The surface that the binder covers on the hemerythrin domain-containing protein from unclassified Minwuia is formed by several helices, which present leucine, alanine and phenylalanine side chains among polar and charged ones. The binder is a miniprotein of 94 residues in four helices.

Target sequence: MTAQMTAEADSESSFRAEHDLIRAVCDRLEAIADALPVVPRRESFSELITLLQFGIPAHCRHEEAALKEALGRSKEGQAWLRQAAGLIIEEHHDNETIMLELAEALEEYGTRQDPARADALGYLIRHFFSQMRRHMAWEDQVIAELRLIRR

Starting binder: MSEEDKRRARRTYDRMSPEERRRYLNGSRALRGQLRVLAEEFPGFRNFLDAVDDVIDYYEELAREDGLPVDEDEVEAIAEREFRANYRELLGLD

Predicted complex (target, then binder):
């Protein structure tokens, strides 16, 4: 009991912390967009690009696996949770498409810093962080509901 | 890593000058260092860490083929600056 409850608390606390990291990414991106076309000297975007291309997608796969596992354990009358999980997976696909485009745009801007590309980059940045913030806010609620069912 | 992931990583790497490649690899290593700390407290960061680790291993393979040096002191400086600036509250360091 104690070890299981600790593992459950660690898992919930971990998803919250993971989302807080992604929120910090969104905050950093918003600051970049607000400052465009200017960026700090020696800005490489390498940490952001690596997270967008590889880190956040891996987080998304982990969430999808956790949702599938939770739904498998709770096989009774949970059509809304199955629908919500399906929507979350669809949103992950959409967000990842945007993230890959954004990562490429950040790489190009970090390399050349062409002011003519600043407006397009800013638009893509704002589209991404707005969509990701909305997604995480809703996803946090779905995950909390699934943990209540598990109890 | 999938073959698609390798192609994407290679495209990113190939577009860069040797100096940009070094800075990019060092920045990714800094991110890995921070994810290792986060994963000690929050197990789900293992998923971020494993993905980033795989990509860094691939970048290191490409850099070795190019003979590109890696500045470990620069990595530590970047990691300390970014870690404390961006994730301090999350980790309870303040």
């Amino acid at each position: 009991m104690t070890a299981q409850m600790t593992a459950e608390a660690d898992s919930e606390s971990s998803f919250r912390a993971e989302h807080d990291l992604i929120r910090a990414v969104c905050d950093r991106l918003e600051a970049i967009a607000d400052a465009l076309p200017v960026v700090p000297r020696r800005e490489s975007f390498s940490e952001l690009i690596t997270l967008l291309q590889f880190g956040i997608p891996a987080h998304c796969r982990h969430e999808e696996a956790a949702l599938k596992e939770a739904l498998g354990r709770s096989k009774e009358g949970q059509a809304w949770l199955r629908q919500a999980a399906g929507l979350i997976i669809e949103e992950h696909h959409d967000n990842e498409t945007i993230m890959l485009e954004l990562a490429e745009a950040l790489e190009e801007y970090g390399t050349r810093q062409d002011p003519a590309r600043a407006d397009a980059l800013g638009y893509l940045i704002r589209h991404f962080f707005s969509q990701m913030r909305r997604h995480m806010a809703w996803e946090d609620q779905v995950i909390a509901e699934l943990r209540l069912i598990r109890r | 890593m999938s073959e698609e992931d390798k192609r994407r990583a290679r495209r990113t790497y190939d577009r860069m000058s040797p100096e940009e490649r070094r800075r990019y690899l060092n920045g990714s290593r800094a991110l890995r260092g921070q994810l290792r700390v986060l994963a000690e407290e929050f197990p789900g960061f293992r998923n971020f860490l494993d993905a980033v680790d795989d990509v860094i291993d691939y970048y290191e393979e490409l850099a070795r083929e190019d003979g590109l040096p890696v500045d470990e002191d620069e990595v530590e400086a970047i990691a300390e600056r970014e870690f404390r600036a961006n994730y301090r509250e999350l980790l309870g360091l303040d």

The binder's third helix lies against the target's Ala17, Glu18, Leu21 and His59. Its second helix covers the stretch from Ser46 to Leu51, and its first reaches Phe54, Leu100 and Glu107. All structures, and all verdicts on whether a mutation strengthens, weakens or maintains binding, come from computation and not from measurement. Each mutant is built on and compared with the reference, the best design so far, which is initially the starting binder.

With R15Y, G44Y and F48L, the modelled interface deteriorates sharply. In the reference, the binder's Arg15 forms a salt bridge with the target's Glu107, Gly44 makes a backbone hydrogen bond to Ser14, and Phe48 rests among Glu18, Leu21, Leu51, Gly55, Ile56 and His59. The mutant has no reliable placement on the target, and the three mutations cannot be weighed separately.

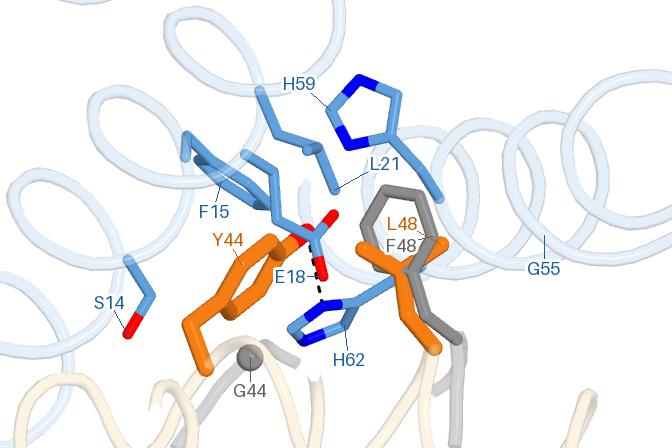
F48L and G44Y near the target's Ser14, Leu21 and His59, with old side chains gray, new ones orange and target residues blue. Dashes in these pictures mark polar contacts in a single prediction; the text follows the consensus of the predictions, so the two can differ.

Combining L31A, F42H and F48D also makes the modelled interface deteriorate severely. The binder's Leu31 covers the target's Glu47, Thr50 and Leu51, whereas alanine only grazes Glu47, and His42 gives up the phenylalanine's contacts with Ser14 and Ala17. Asp48 brings a negative charge close to the target's Glu18, a likely source of repulsion. The binder shifts, and its Arg8 and Arg15 lose their partners.

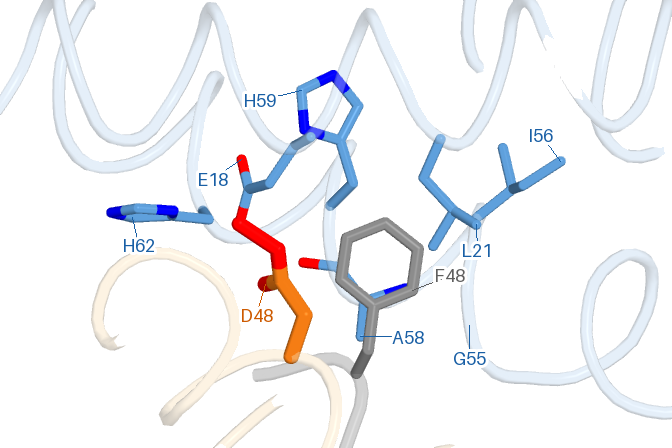
F48D with the target's Glu18, Ala58 and His59.

A large deterioration follows G27S with L31K, and no dependable binding geometry emerges. In the reference, the binder's Gly27 just brushes the target's Ser46 and Glu47. Serine may crowd that spot, or lysine may be a poor substitute for leucine against the target's Leu51.

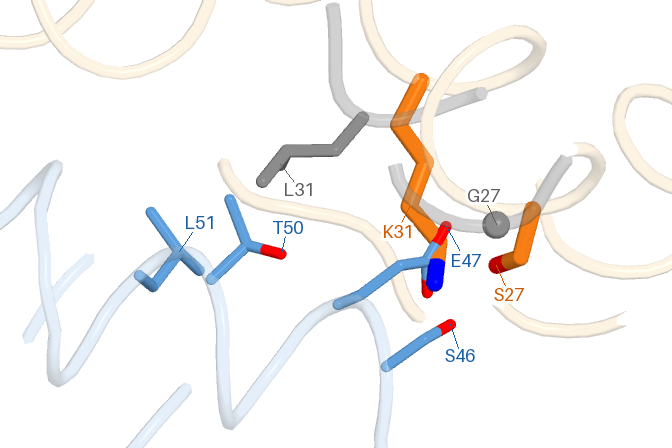
L31K and G27S laid onto the earlier pose, beside the target's Ser46, Glu47, Thr50 and Leu51.

The mutant carrying L31N and V52K deteriorates greatly as well, with its position on the target uncertain. The binder's Leu31 and Val52 both lean on the target's Thr50, so making them polar plausibly disrupts a shared hydrophobic contact.

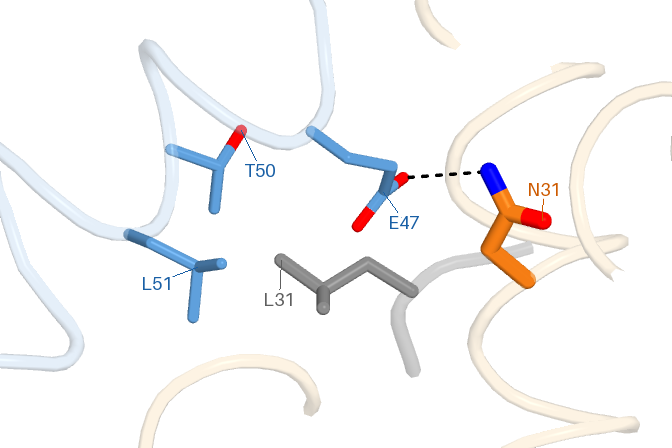
L31N with the target's Glu47, Thr50 and Leu51.

Under R8Q, R15Y and G44E, the modelled interface deteriorates markedly. The binder's Gln8 keeps the arginine's contact with the target's Gln53 but loses Leu100, and Tyr15 touches Glu107 without a salt bridge. Glu44 lies against the target's Ser14 and Ala17, but the glycine's backbone hydrogen bond is gone, as is the contact of the binder's Phe42 with Ser14. Any of these losses could contribute.

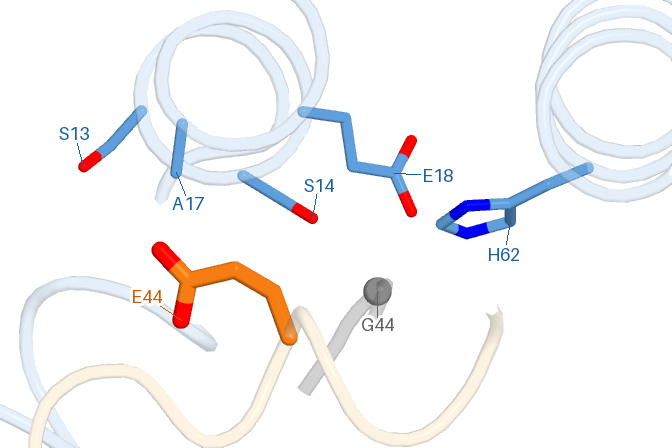
G44E beside the target's Ser14, Ala17 and Glu18.

A9Q together with R15P brings a steep deterioration and leaves the docking unresolved. The binder's Ala9 has only a marginal contact with the target's Phe54 in the reference. Proline at 15 cannot pair with the target's Glu107 and may also distort the first helix.

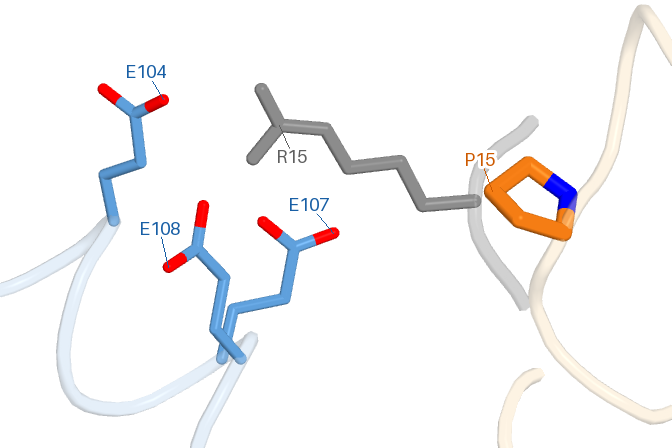
R15P laid onto the earlier pose, near the target's Glu104, Glu107 and Glu108.

With Y87F alone, the modelled interface deteriorates, though less drastically. The binder's Tyr87 rests on the target's Leu21 and Ala24, while phenylalanine finds no lasting contact, and the binder's Phe42 also leaves Ser14. The hydroxyl may help position the ring, although no hydrogen bond to the target is evident.

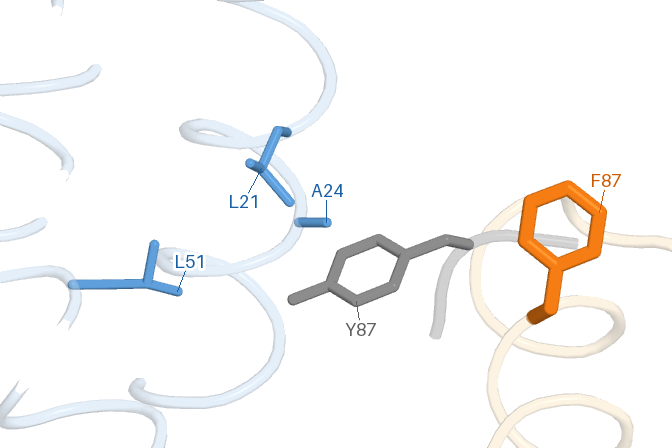
Y87F with the target's Leu21, Ala24 and Leu51.

F48M improves the modelled interface, and this mutant becomes the reference. Methionine keeps the ring's contacts with the target's Glu18, Leu21, Gly55 and His59, and reaches Ile22 in place of Leu51 and Ile56. A flexible nonpolar chain probably conforms to this pocket better than a rigid ring.

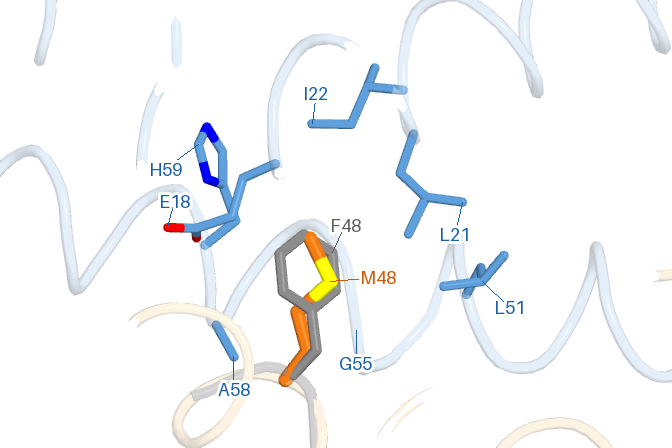
F48M among the target's Glu18, Leu21, Ile22, Gly55 and His59.

When L31F and E82H are added, the modelled interface deteriorates heavily. The binder's Phe31 retains the target's Glu47 and Leu51 but loses Thr50. The binder's Glu82, although close to the like-charged Glu47, forms a salt bridge with the target's Arg28, whereas histidine makes no persistent contact. The binder's Tyr87 and Leu90 also come away from Leu21, suggesting a loosened fourth helix.

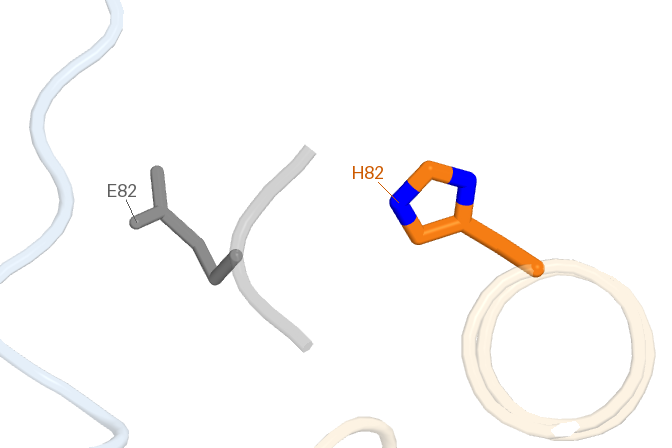
E82H, with the old binder laid onto the new pose and no target residue near enough to draw.

R8K leaves the modelled interface essentially unchanged and is not retained. Like arginine, the binder's Lys8 lies against the target's Leu100, and it also touches Phe54 and hydrogen-bonds to the backbone of Gln53. Either long, basic side chain appears to serve.

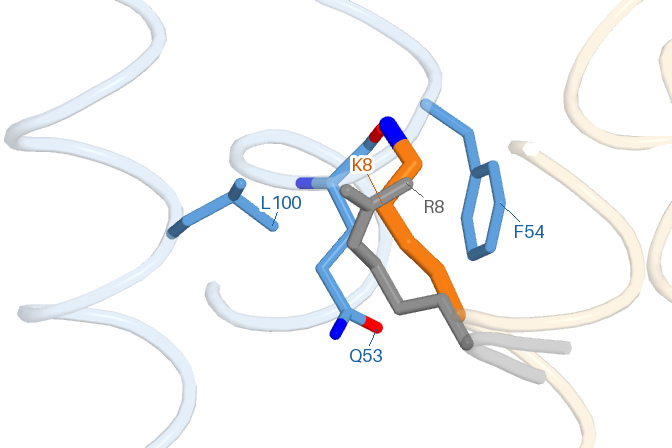
R8K with the target's Gln53, Phe54 and Leu100.

The combination of Y24F, S28A and N47P improves the modelled interface and is carried forward. The binder's Phe24 stays on the target's Ser46 and Ile49, but positions 24 and 28 both surrender hydrogen bonds to Thr50. Pro47 touches the target's His62 without the asparagine's hydrogen bond. Elsewhere, the binder's Thr12 gains Glu107 and Tyr87 loses Ala24. These contacts do not readily explain the gain, though the three hydrogen bonds are evidently dispensable.

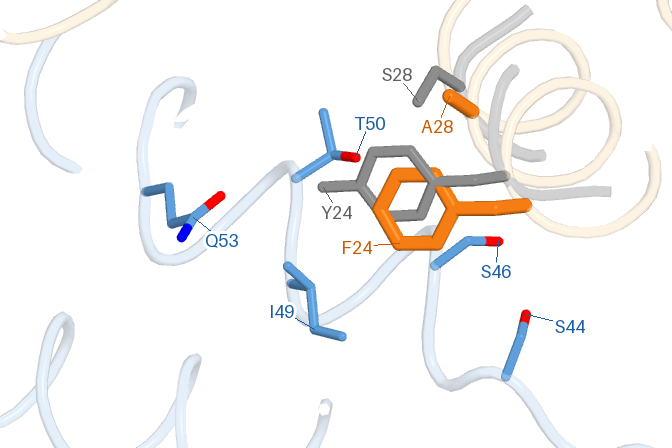
Y24F and S28A beside the target's Ser46, Ile49 and Thr50.

After F42Y, the modelled interface is much the same, so phenylalanine stays. Either ring rests on the target's Ala17, and a new contact between the binder's Met48 and the target's Leu51 brings no evident benefit.

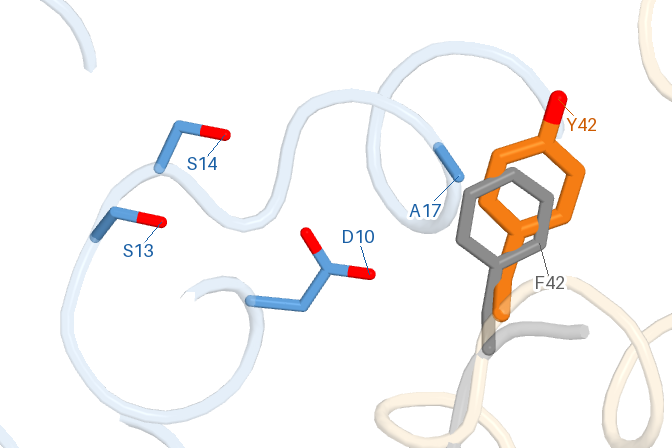
F42Y near the target's Ser14 and Ala17.

R8E, F24L and P43T together cause a major deterioration, and the binder settles in a different orientation. Its Glu8 loses the arginine's contacts with the target's Gln53 and Leu100, and Leu24 meets Phe54 instead of Ser46 and Ile49. Thr43 lacks even the proline's faint contact with the target's Ser14. Charge reversal and loss of the ring are both plausible causes.

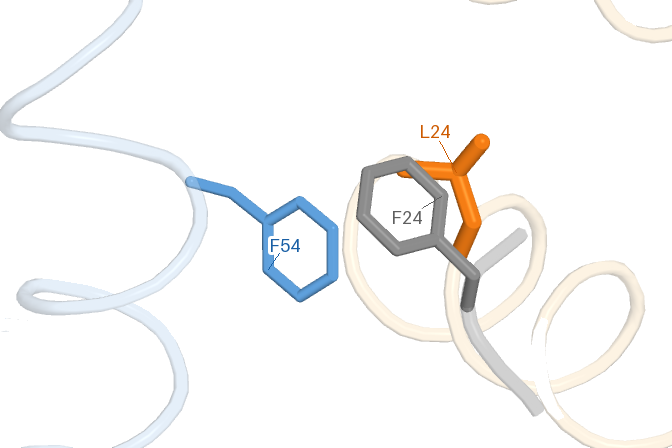
F24L with the target's Phe54, the old binder laid onto the new pose.

For E20R alone, the modelled interface deteriorates strongly, with no trustworthy placement of the binder. Its Glu20 scarcely reaches the target's Thr111 in the reference, so direct contacts do not account for the result. An extra positive charge beside the binder's Arg21 to Arg23 may be unfavorable.

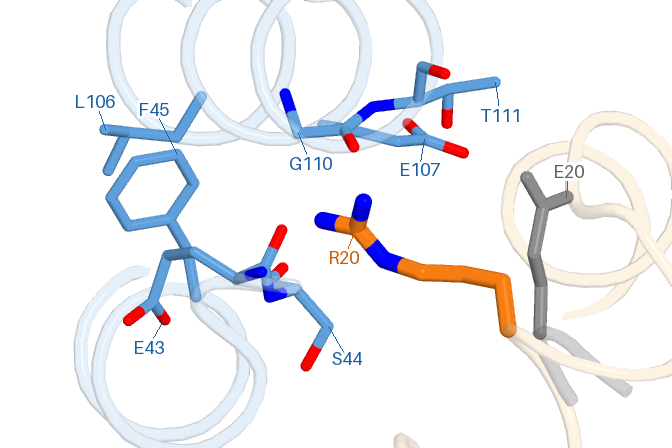
E20R laid onto the earlier pose, near the target's Glu43, Glu107 and Thr111.

The modelled interface improves with P47N and D53S, which give the new reference. The binder's restored Asn47 hydrogen-bonds to the target's His62 again, while neither aspartate nor serine at 53 makes a stable contact. The binder's Leu38 gains the target's Leu21, and Met48 regains Glu18 and Ile22. The third helix may be better seated, but neither mutation can be credited alone.

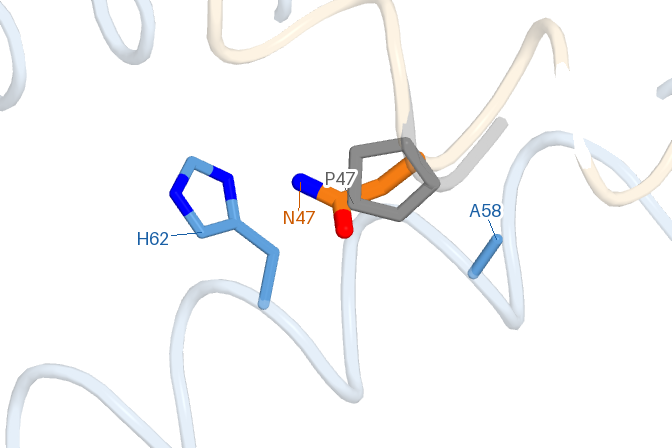
P47N with the target's Ala58 and His62.

With A30I and N47M, the modelled interface holds roughly steady, and neither is kept. The binder's Ile30 meets the target's Glu47 more fully than alanine does, and Met47 trades the hydrogen bond to His62 for packing against Arg61 and His62. These gains, with new contacts from the binder's Arg15 and Leu93, may simply offset the lost bond.

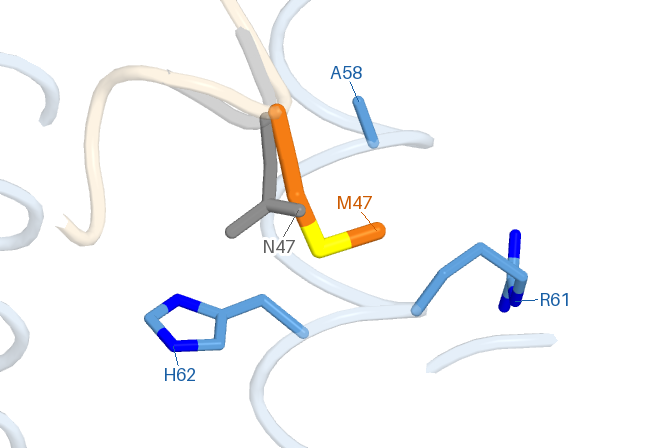
N47M with the target's Ala58, Arg61 and His62.

The best design overall is therefore the reference obtained with P47N and D53S. It differs from the starting binder by Y24F, S28A, F48M and D53S, and its modelled interface is greatly improved and predicted with confidence.

Final binder: MSEEDKRRARRTYDRMSPEERRRFLNGARALRGQLRVLAEEFPGFRNMLDAVSDVIDYYEELAREDGLPVDEDEVEAIAEREFRANYRELLGLD

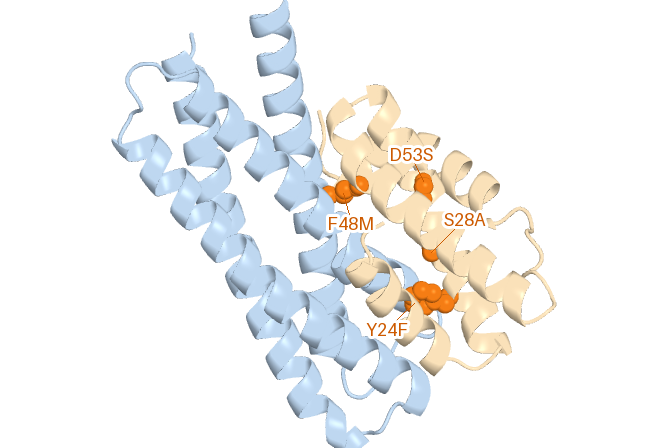
The final complex, with the target pale blue, the binder pale orange and side chains that differ from the start as orange spheres.

On this target, the predictions favor nonpolar coverage of the patch around Leu21. Methionine is preferred to phenylalanine at binder position 48, flanked by Leu38, Phe45 and an aromatic ring at 42. Across the target's Ser46 to Leu51, they favor keeping the binder's Leu31 and Val52 and a ring at 24, with no requirement for hydrogen bonds to Thr50. At the edges, the preferred binder has arginine or lysine at 8, Arg15 facing the target's Glu104 and Glu107, Gly44 against Ser14, and Asn47 at His62, although position 47 seems tolerant. The predictions argue against Y87F and E20R individually. Less firmly, since these mutations come only in combinations, they discourage replacing the binder's Arg15, Leu31, Gly44 or Glu82, or placing an acidic side chain at 8 or 48.